Client: A histidine stands out at this site, in a loop between a helix and a proline. The target is ARAD1D48334p from saccharomyceta, possibly just one domain of it.

The target sequence is MAEDGRYIVRFKASATDDEYKKTIEGIKAAGGKVTHEYTLFKGFAAYLPQGHLTTLSTHPAVDEVENDQQVHTQ

My starting nanobody is QVQLVESGGGLVQAGGSLRLSCAASGFTSSIIVNAWYRQAPGKEREWVAAIPTSSGSTRYADSVKGRFTISRDNAKNTVYLQMNSLKPEDTAVYYCNVYTIDSSGYYDSYWGQGTQVTVSA

Predicted structure:
Amino acid sequence: MAEDGRYIVRFKASATDDEYKKTIEGIKAAGGKVTHEYTLFKGFAAYLPQGHLTTLSTHPAVDEVENDQQVHTQ
Amino acid sequence: QVQLVESGGGLVQAGGSLRLSCAASGFTSSIIVNAWYRQAPGKEREWVAAIPTSSGSTRYADSVKGRFTISRDNAKNTVYLQMNSLKPEDTAVYYCNVYTIDSSGYYDSYWGQGTQVTVSA
């Protein structure tokens, strides 16, 4: 059971490295898959374990969580 | 108060077996993963096994696959590590590790104090 699709998780610039690393480690440990970590900002793309989307969306150090599977043809 | 209590370590001869237990108590955050790590003298702590609470899909380090089995008793809030076919290189302090997520979305991790496993040739 996992969230449907891949998500981009962006942390606030003020987020600590420890909070960021613990989040990635917790997601991987729970069976998620981090497919990319960005270098221009603190963030990653991942397939999330069930329930983690809601929890990450309320995380105080997280700026934004976006679904990465929407396609617009215009 | 959060506590992780490991037990079951000891001295065993090569080829032998041990079963480690880790009882968790006092957690107010949701436990999302139970894991075991180990640290041999002079080496960095290394991951051994994990079991997520949602899926139950166990994962293992290559060095222990086929020999170690992680399991969880949800009623007792206890995780186990069955270690079979032990080798001298398995000698280490074994640490229980728990990952949590709170209602505000913060991830955290907690560690037990460790239990010594010594495997003699």
């Amino acid at each position: 059971m996992a969230e449907d699709g891949r998500y981009i998780v962006r942390f606030k610039a003020s987020a600590t490295d420890d909070e960021y690393k613990k989040t990635i480690e917790g997601i991987k440990a729970a069976g998620g898959k981090v497919t990319h970590e960005y270098t221009l900002f603190k963030g990653f793309a991942a397939y999330l374990p069930q329930g983690h989307l809601t929890t990450l969306s309320t995380h105080p150090a997280v700026d934004e969580v976006e679904n990465d599977q929407q396609v617009h043809t215009q | 108060q959060v506590q992780l209590v490991e037990s079951g370590g000891g001295l065993v001869q090569a080829g032998g077996s041990l079963r480690l237990s880790c009882a968790a108590s006092g957690f107010t955050s949701s436990i999302i993963v139970n894991a075991w790590y180990r640290q041999a003298p002079g080496k960095e702590r290394e991951w051994v096994a994990a079991i997520p609470t949602s899926s139950g899909s166990t994962r293992y380090a290559d060095s222990v696959k086929g020999r170690f089995t992680i399991s969880r008793d949800n009623a007792k809030n206890t995780v186990y590590l069955q270690m079979n076919s032990l080798k001298p290189e398995d000698t280490a302090v074994y640490y229980c590790n728990v990952y949590t997520i709170d209602s505000s979305g913060y991830y955290d991790s907690y560690w037990g104090q460790g239990t010594q496993v010594t495997v003699s040739a």

Consultant: That is the target's His59, numbering each chain sequentially with no antibody scheme. Every structure here is a prediction, and every binding outcome is computed from those structures, not measured.

Client: Should a binder with Pro52→Leu, Tyr99→Leu and Tyr106→Asn bind worse than the parent sequence, our best so far?

Consultant: Yes, it is predicted to bind worse. In CDR3, Tyr99 lies against the target's Glu25, Gly26 and Ala29, and Tyr106 against its Glu19, His59 and Pro60. CDR2's Pro52 only grazes the target. The variant has no reliable pose, perhaps because both rings are gone.

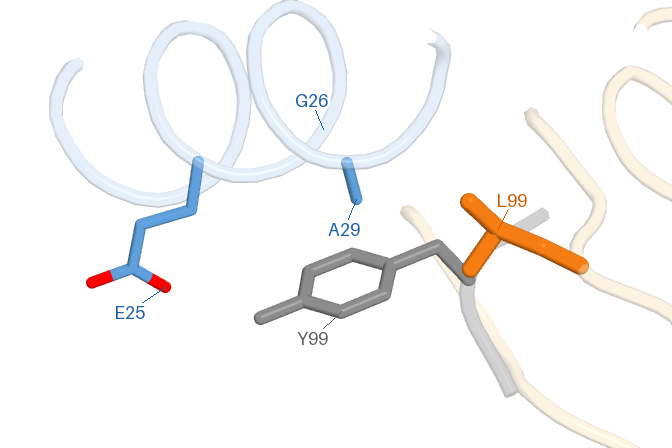
Tyr99→Leu beside Glu25, Gly26 and Ala29, with the old side chain gray, the new one orange and target residues blue. These views use one predicted model apiece and draw its polar contacts as dashes; the discussion ignores those that don't recur across predictions.

Client: How do you rate Arg59→Tyr with Tyr107→Arg?

Consultant: It probably underperforms in the predictions. CDR2's Arg59 hydrogen-bonds to the target backbone at Lys28 and Ala29, while CDR3's Tyr107 nestles among target residues including Lys22, Thr23 and Leu56. No dependable pose emerges, and arginine may be unwelcome beside that lysine.

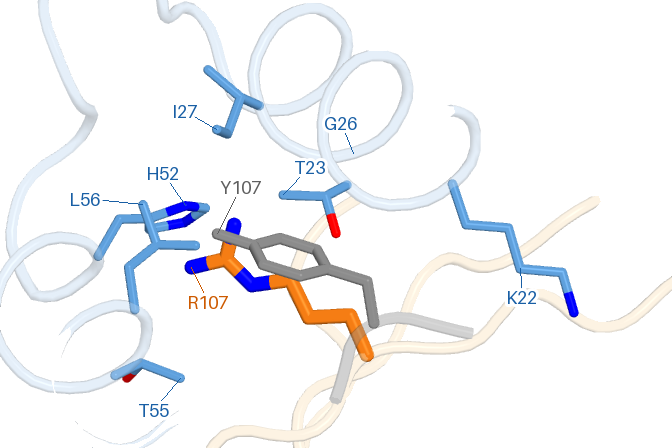
Tyr107→Arg, overlaid on the parent pose, near target Lys22, Thr23 and Leu56.

Client: True or false: Tyr106→Phe with Tyr107→Thr costs binding.

Consultant: True, a loss is predicted, and the pose is uncertain. Phenylalanine keeps a ring at 106, so I suspect threonine is too small to replace Tyr107.

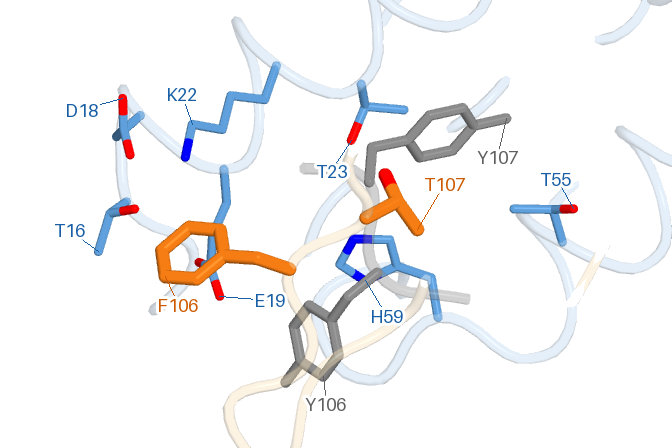
Tyr107→Thr and Tyr106→Phe near target Glu19, Lys22, Thr23 and His59.

Client: Should Ser103→Asp, Ser104→Gly and Tyr106→His weaken binding?

Consultant: Yes, the design is expected to bind worse, with no clear pose. Both CDR3 serines merely brush the target around Thr58. Histidine may cover the target's His59 and Pro60 less well than tyrosine.

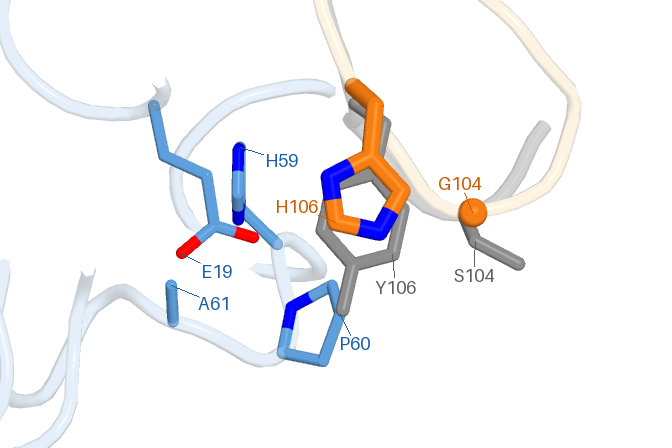
Tyr106→His and Ser104→Gly near target Glu19, His59 and Pro60.

Client: Evaluate Ile32→Val, Tyr106→Ile and Ser109→Thr.

Consultant: It is predicted to fall short, again without a trustworthy pose. CDR1's Ile32 hardly reaches the target and CDR3's Ser109 has no lasting contact, so losing the flat Tyr106 ring is the likeliest cause.

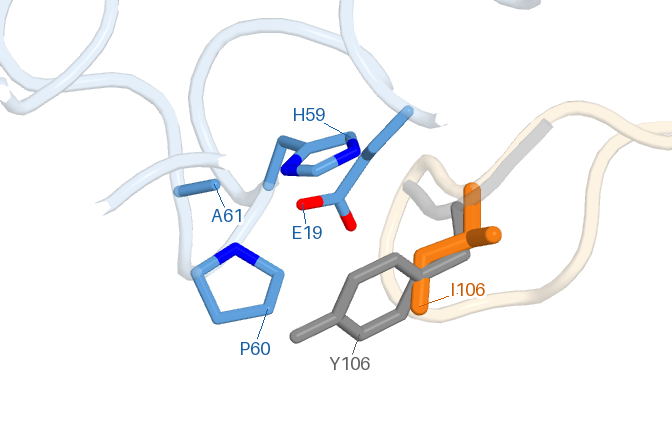
Tyr106→Ile beside target Glu19, His59 and Pro60.

Client: True or false: Val33→Ile, Tyr99→Phe and Ile101→Gln sacrifice binding.

Consultant: False, a gain is predicted, and this becomes the parent sequence. CDR1's Ile33 still rests on the target's Ala29 and Ala30, and Phe99 keeps the tyrosine's contacts. Where Ile101 only leaned on the target's Thr55, glutamine hydrogen-bonds to that residue's backbone and to Thr58. The binder's Ala35 and Trp47 also reach target Ala29, though Tyr107 loses its hydrogen bond to target His52. No single mutation can claim the credit.

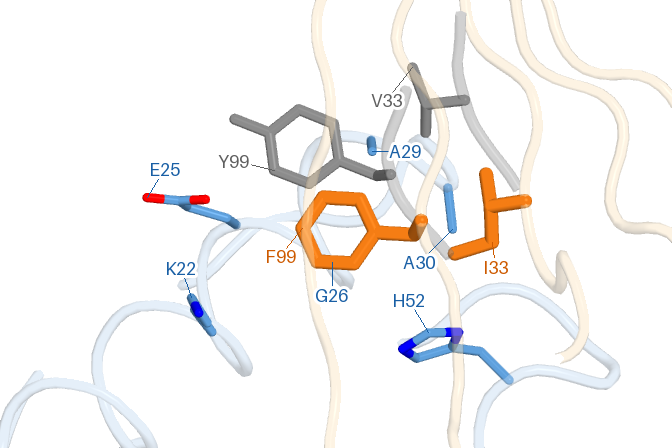
Tyr99→Phe and Val33→Ile near target Glu25, Gly26, Ala29 and Ala30.

Client: Should Phe99→Pro, Ser104→Asp and Gly105→Asn bind worse?

Consultant: Yes, far worse by prediction, with no credible pose. Proline removes the ring lying over the target's Gly26 and may distort CDR3. Ser104 and Gly105 only skim the target, but could shape the loop.

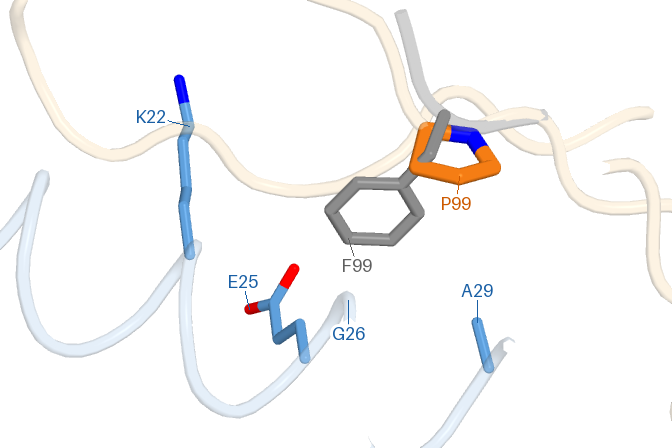
Phe99→Pro, overlaid on the parent pose, beside target Glu25, Gly26 and Ala29.

Client: What about Asn34→Met with Tyr107→Phe?

Consultant: It is predicted to outperform by a wide margin, making it the new parent sequence. Phe107 gives up the tyrosine's hydrogen bonds to the target backbone at Thr55 and Leu56, but packs against Lys22 and Leu56 as well as Thr23, Thr55 and His59. A nonpolar ring may sit better in that hollow. CDR1 position 34 has no stable contact either way, though it could help indirectly.

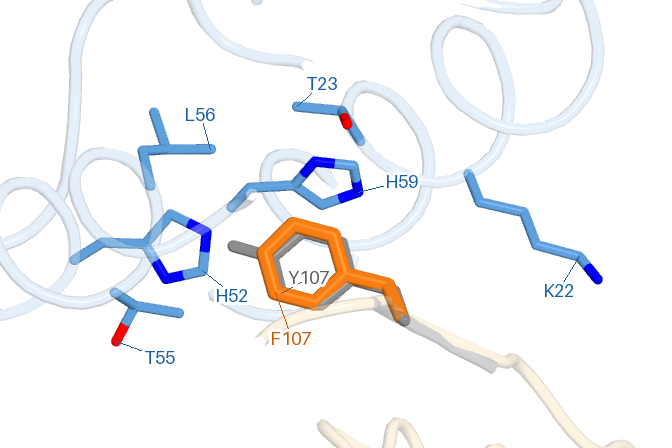
Tyr107→Phe among target Lys22, Thr23, Thr55, Leu56 and His59.

Client: True or false: Ser30→Gly, Ile33→Thr and Tyr106→Leu cost binding.

Consultant: True, computed binding drops. Thr33 keeps the target's Ala30 but loses Ala29, and Leu106 keeps its Pro60 but loses Glu19 and His59. Both seem to cover too little surface. The binder's Ser109 also loses a hydrogen bond to target Glu25, while CDR1 position 30 stays clear of the interface.

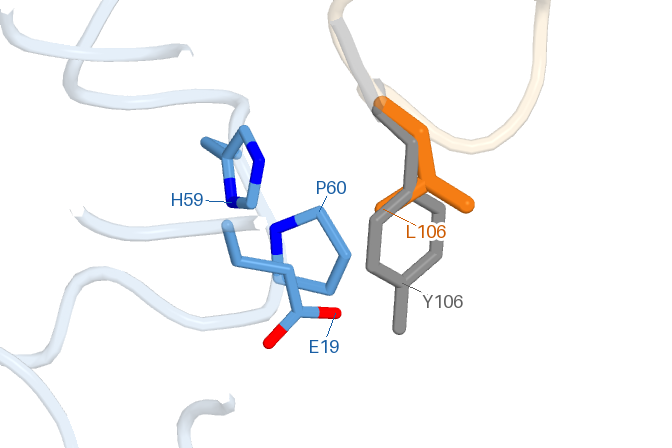
Tyr106→Leu beside target Glu19, His59 and Pro60.

Client: Should Gly56→His, Tyr106→Thr and Phe107→Asn bind worse?

Consultant: Yes, the predicted decline is large, and no pose is convincing. CDR2's Gly56 is peripheral, but small polar residues probably cannot replace the rings that flank the target's His59.

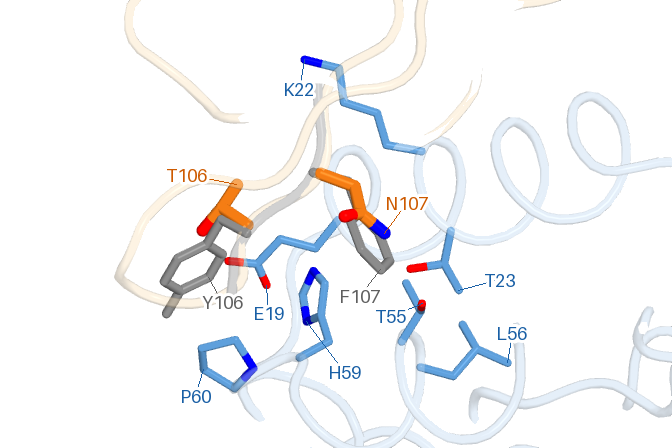
Phe107→Asn and Tyr106→Thr, overlaid on the parent pose, near target Leu56, His59 and Pro60.

Client: Assess Ser57→Thr with Gln101→Val.

Consultant: It is expected to underperform badly. CDR2 position 57 has no regular contact before or after. Valine cannot make glutamine's hydrogen bonds to the target's Thr55 and Thr58 and loses steady contact, which probably explains the drop.

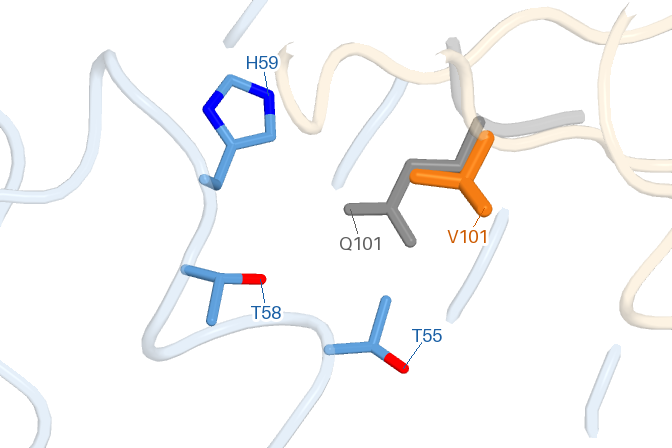
Gln101→Val near target Thr55, Thr58 and His59.

Client: True or false: Ser104→Pro with Gly105→Lys costs binding.

Consultant: True, a heavy loss is predicted, with the pose unresolved. Their faint contacts near the target's Thr58 and Pro60 don't explain it. Perhaps the loop needs glycine's flexibility to place the neighboring rings.

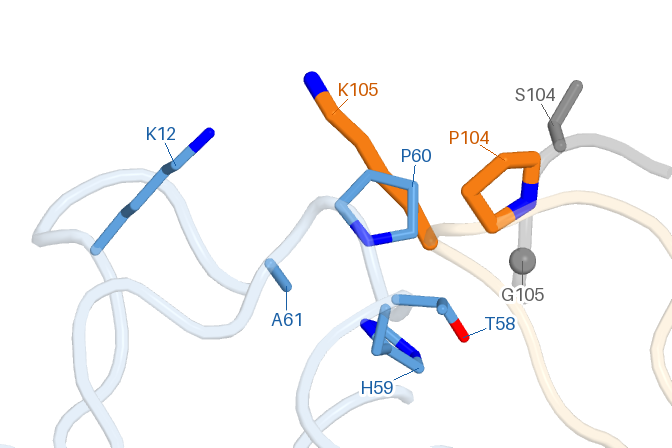
Gly105→Lys and Ser104→Pro, overlaid on the parent pose, near target Thr58, His59 and Pro60.

Client: Should Ala50→Gly with Ser104→Gly bind worse?

Consultant: No, predicted binding is about the same, and the parent sequence stays. CDR2 position 50 trades packing on the target's Ala30 for a glancing touch on Ala29, whose backbone loses a hydrogen bond from binder Tyr37. Gly104 brushes the target as serine does. Neither original side chain seems essential.

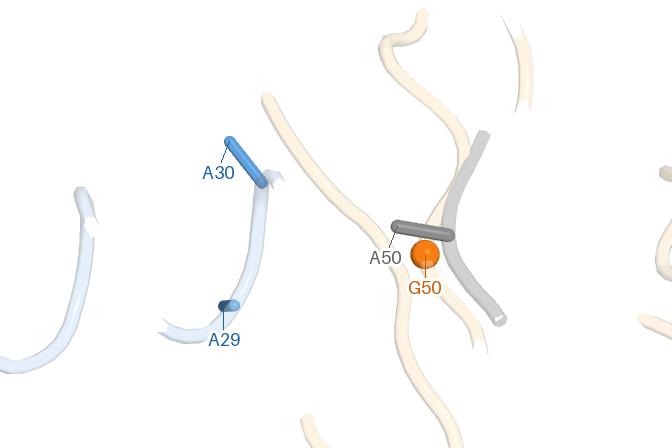
Ala50→Gly beside target Ala29 and Ala30.

Client: Evaluate Ile33→Thr, Phe99→Trp and Phe107→Tyr.

Consultant: It is predicted to do much worse. Trp99 adds contact with the target's Ala29, but Thr33 and framework Trp47 lose their packing there. Tyr107 lets go of target Lys22, Thr23 and Leu56, consistent with a hydroxyl fitting less well. The binder's Arg59 also loses the salt bridge it now makes with target Asp4, so the blame may be shared.

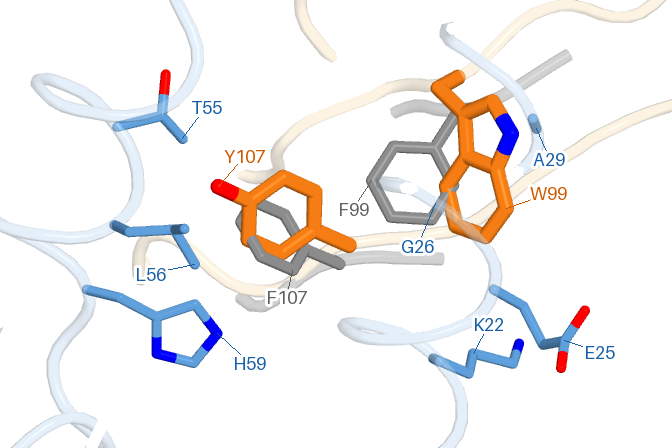
Phe107→Tyr and Phe99→Trp near target Lys22, Gly26, Ala29 and Leu56.

Client: True or false: Ala50→Leu with Gly105→Asn costs binding.

Consultant: True, predicted binding falls sharply and no pose is reliable. Leucine may crowd the target's Ala30, or asparagine may disturb the CDR3 turn beside its His59.

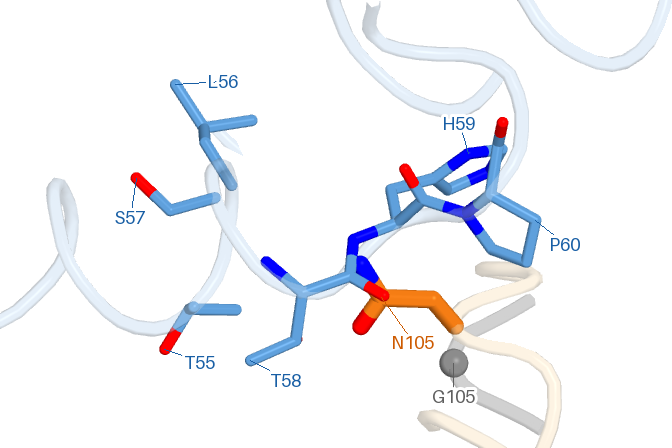
Gly105→Asn, overlaid on the parent pose, near target Thr58, His59 and Pro60.

Client: Should Arg59→Asn with Ser109→His bind worse?

Consultant: Yes, much worse in the predictions. Asn59 hydrogen-bonds to the target backbone at Ala30, but lacks arginine's salt bridge to Asp4 and packing on Pro49. His109 only rests against the target's Glu25, where serine makes a hydrogen bond. Either loss could matter.

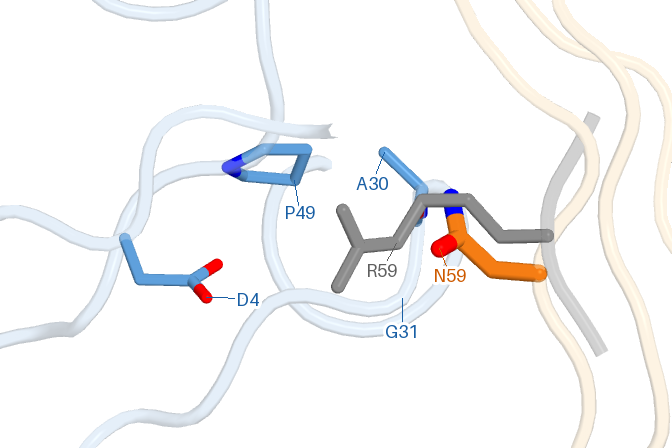
Arg59→Asn near target Asp4, Ala30 and Pro49.

Client: How does Ile32→Val with Pro52→Phe compare?

Consultant: It probably outperforms in the predictions, so it becomes the parent sequence. Val32, like isoleucine, just grazes the target's Thr55. Phe52 packs on its Ala30, where proline has no steady contact, plausibly covering more nonpolar surface. Other contacts shift too: binder Ala50 leaves that alanine, Arg59 bonds to its backbone, and Phe99 exchanges target Lys22 for His52.

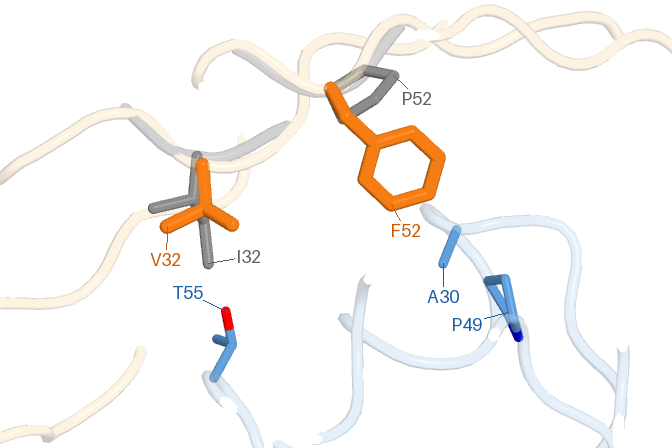
Pro52→Phe and Ile32→Val near target Ala30, Pro49 and Thr55.

Client: True or false: Arg59→Lys with Phe107→Glu costs binding.

Consultant: True, the predicted loss is large, with no dependable pose. Glutamate puts a charge into the ring's hollow by the target's Leu56. Lysine stays positive, but may not bridge the target's Asp4 and Ala30 backbone as arginine does.

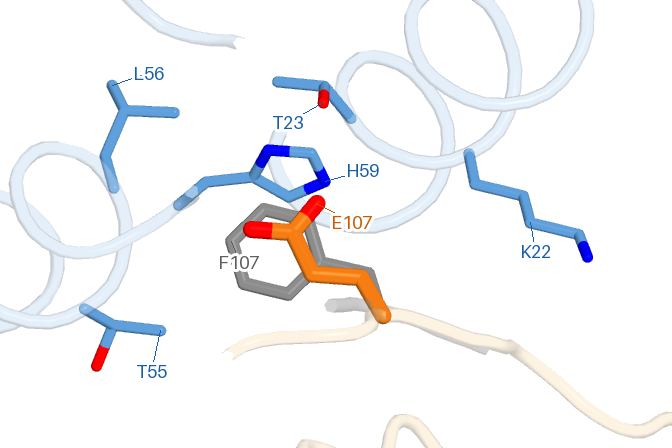
Phe107→Glu, overlaid on the parent pose, among target Lys22, Thr23, Leu56 and His59.

Client: Which design is best overall?

Consultant: The one carrying Ile32→Val, Val33→Ile, Asn34→Met, Pro52→Phe, Tyr99→Phe, Ile101→Gln and Tyr107→Phe. It is predicted to bind far better than the start, with a confidently modelled interface.

Its sequence is QVQLVESGGGLVQAGGSLRLSCAASGFTSSIVIMAWYRQAPGKEREWVAAIFTSSGSTRYADSVKGRFTISRDNAKNTVYLQMNSLKPEDTAVYYCNVFTQDSSGYFDSYWGQGTQVTVSA

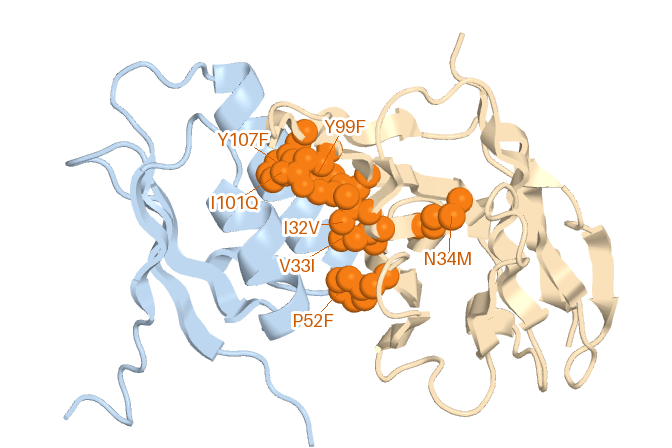
The final complex, with the target pale blue, the binder pale orange and side chains that differ from the start as orange spheres.

Client: What does this target want from a binder?

Consultant: The predictions favor aromatic rings in CDR3: Phe107 between the target's Lys22 and Leu56, Tyr106 over its His59 and Pro60, and Phe99 over its Gly26. The target's Ala29 and Ala30 suit nonpolar cover from the binder's Ile33, Trp47 and Phe52, with framework Tyr37 and Trp47 bonding to the backbone there. Around these, the favored polar pairs are binder Gln101 with target Thr55 and Thr58, binder Arg59 with target Asp4, and binder Asp108, which is never varied, with target Lys22.

They argue against small or charged residues at binder position 107, replacing Tyr106, Gly105 or Arg59, threonine at 33 and valine at 101. Every design combines mutations, so each preference remains an inference.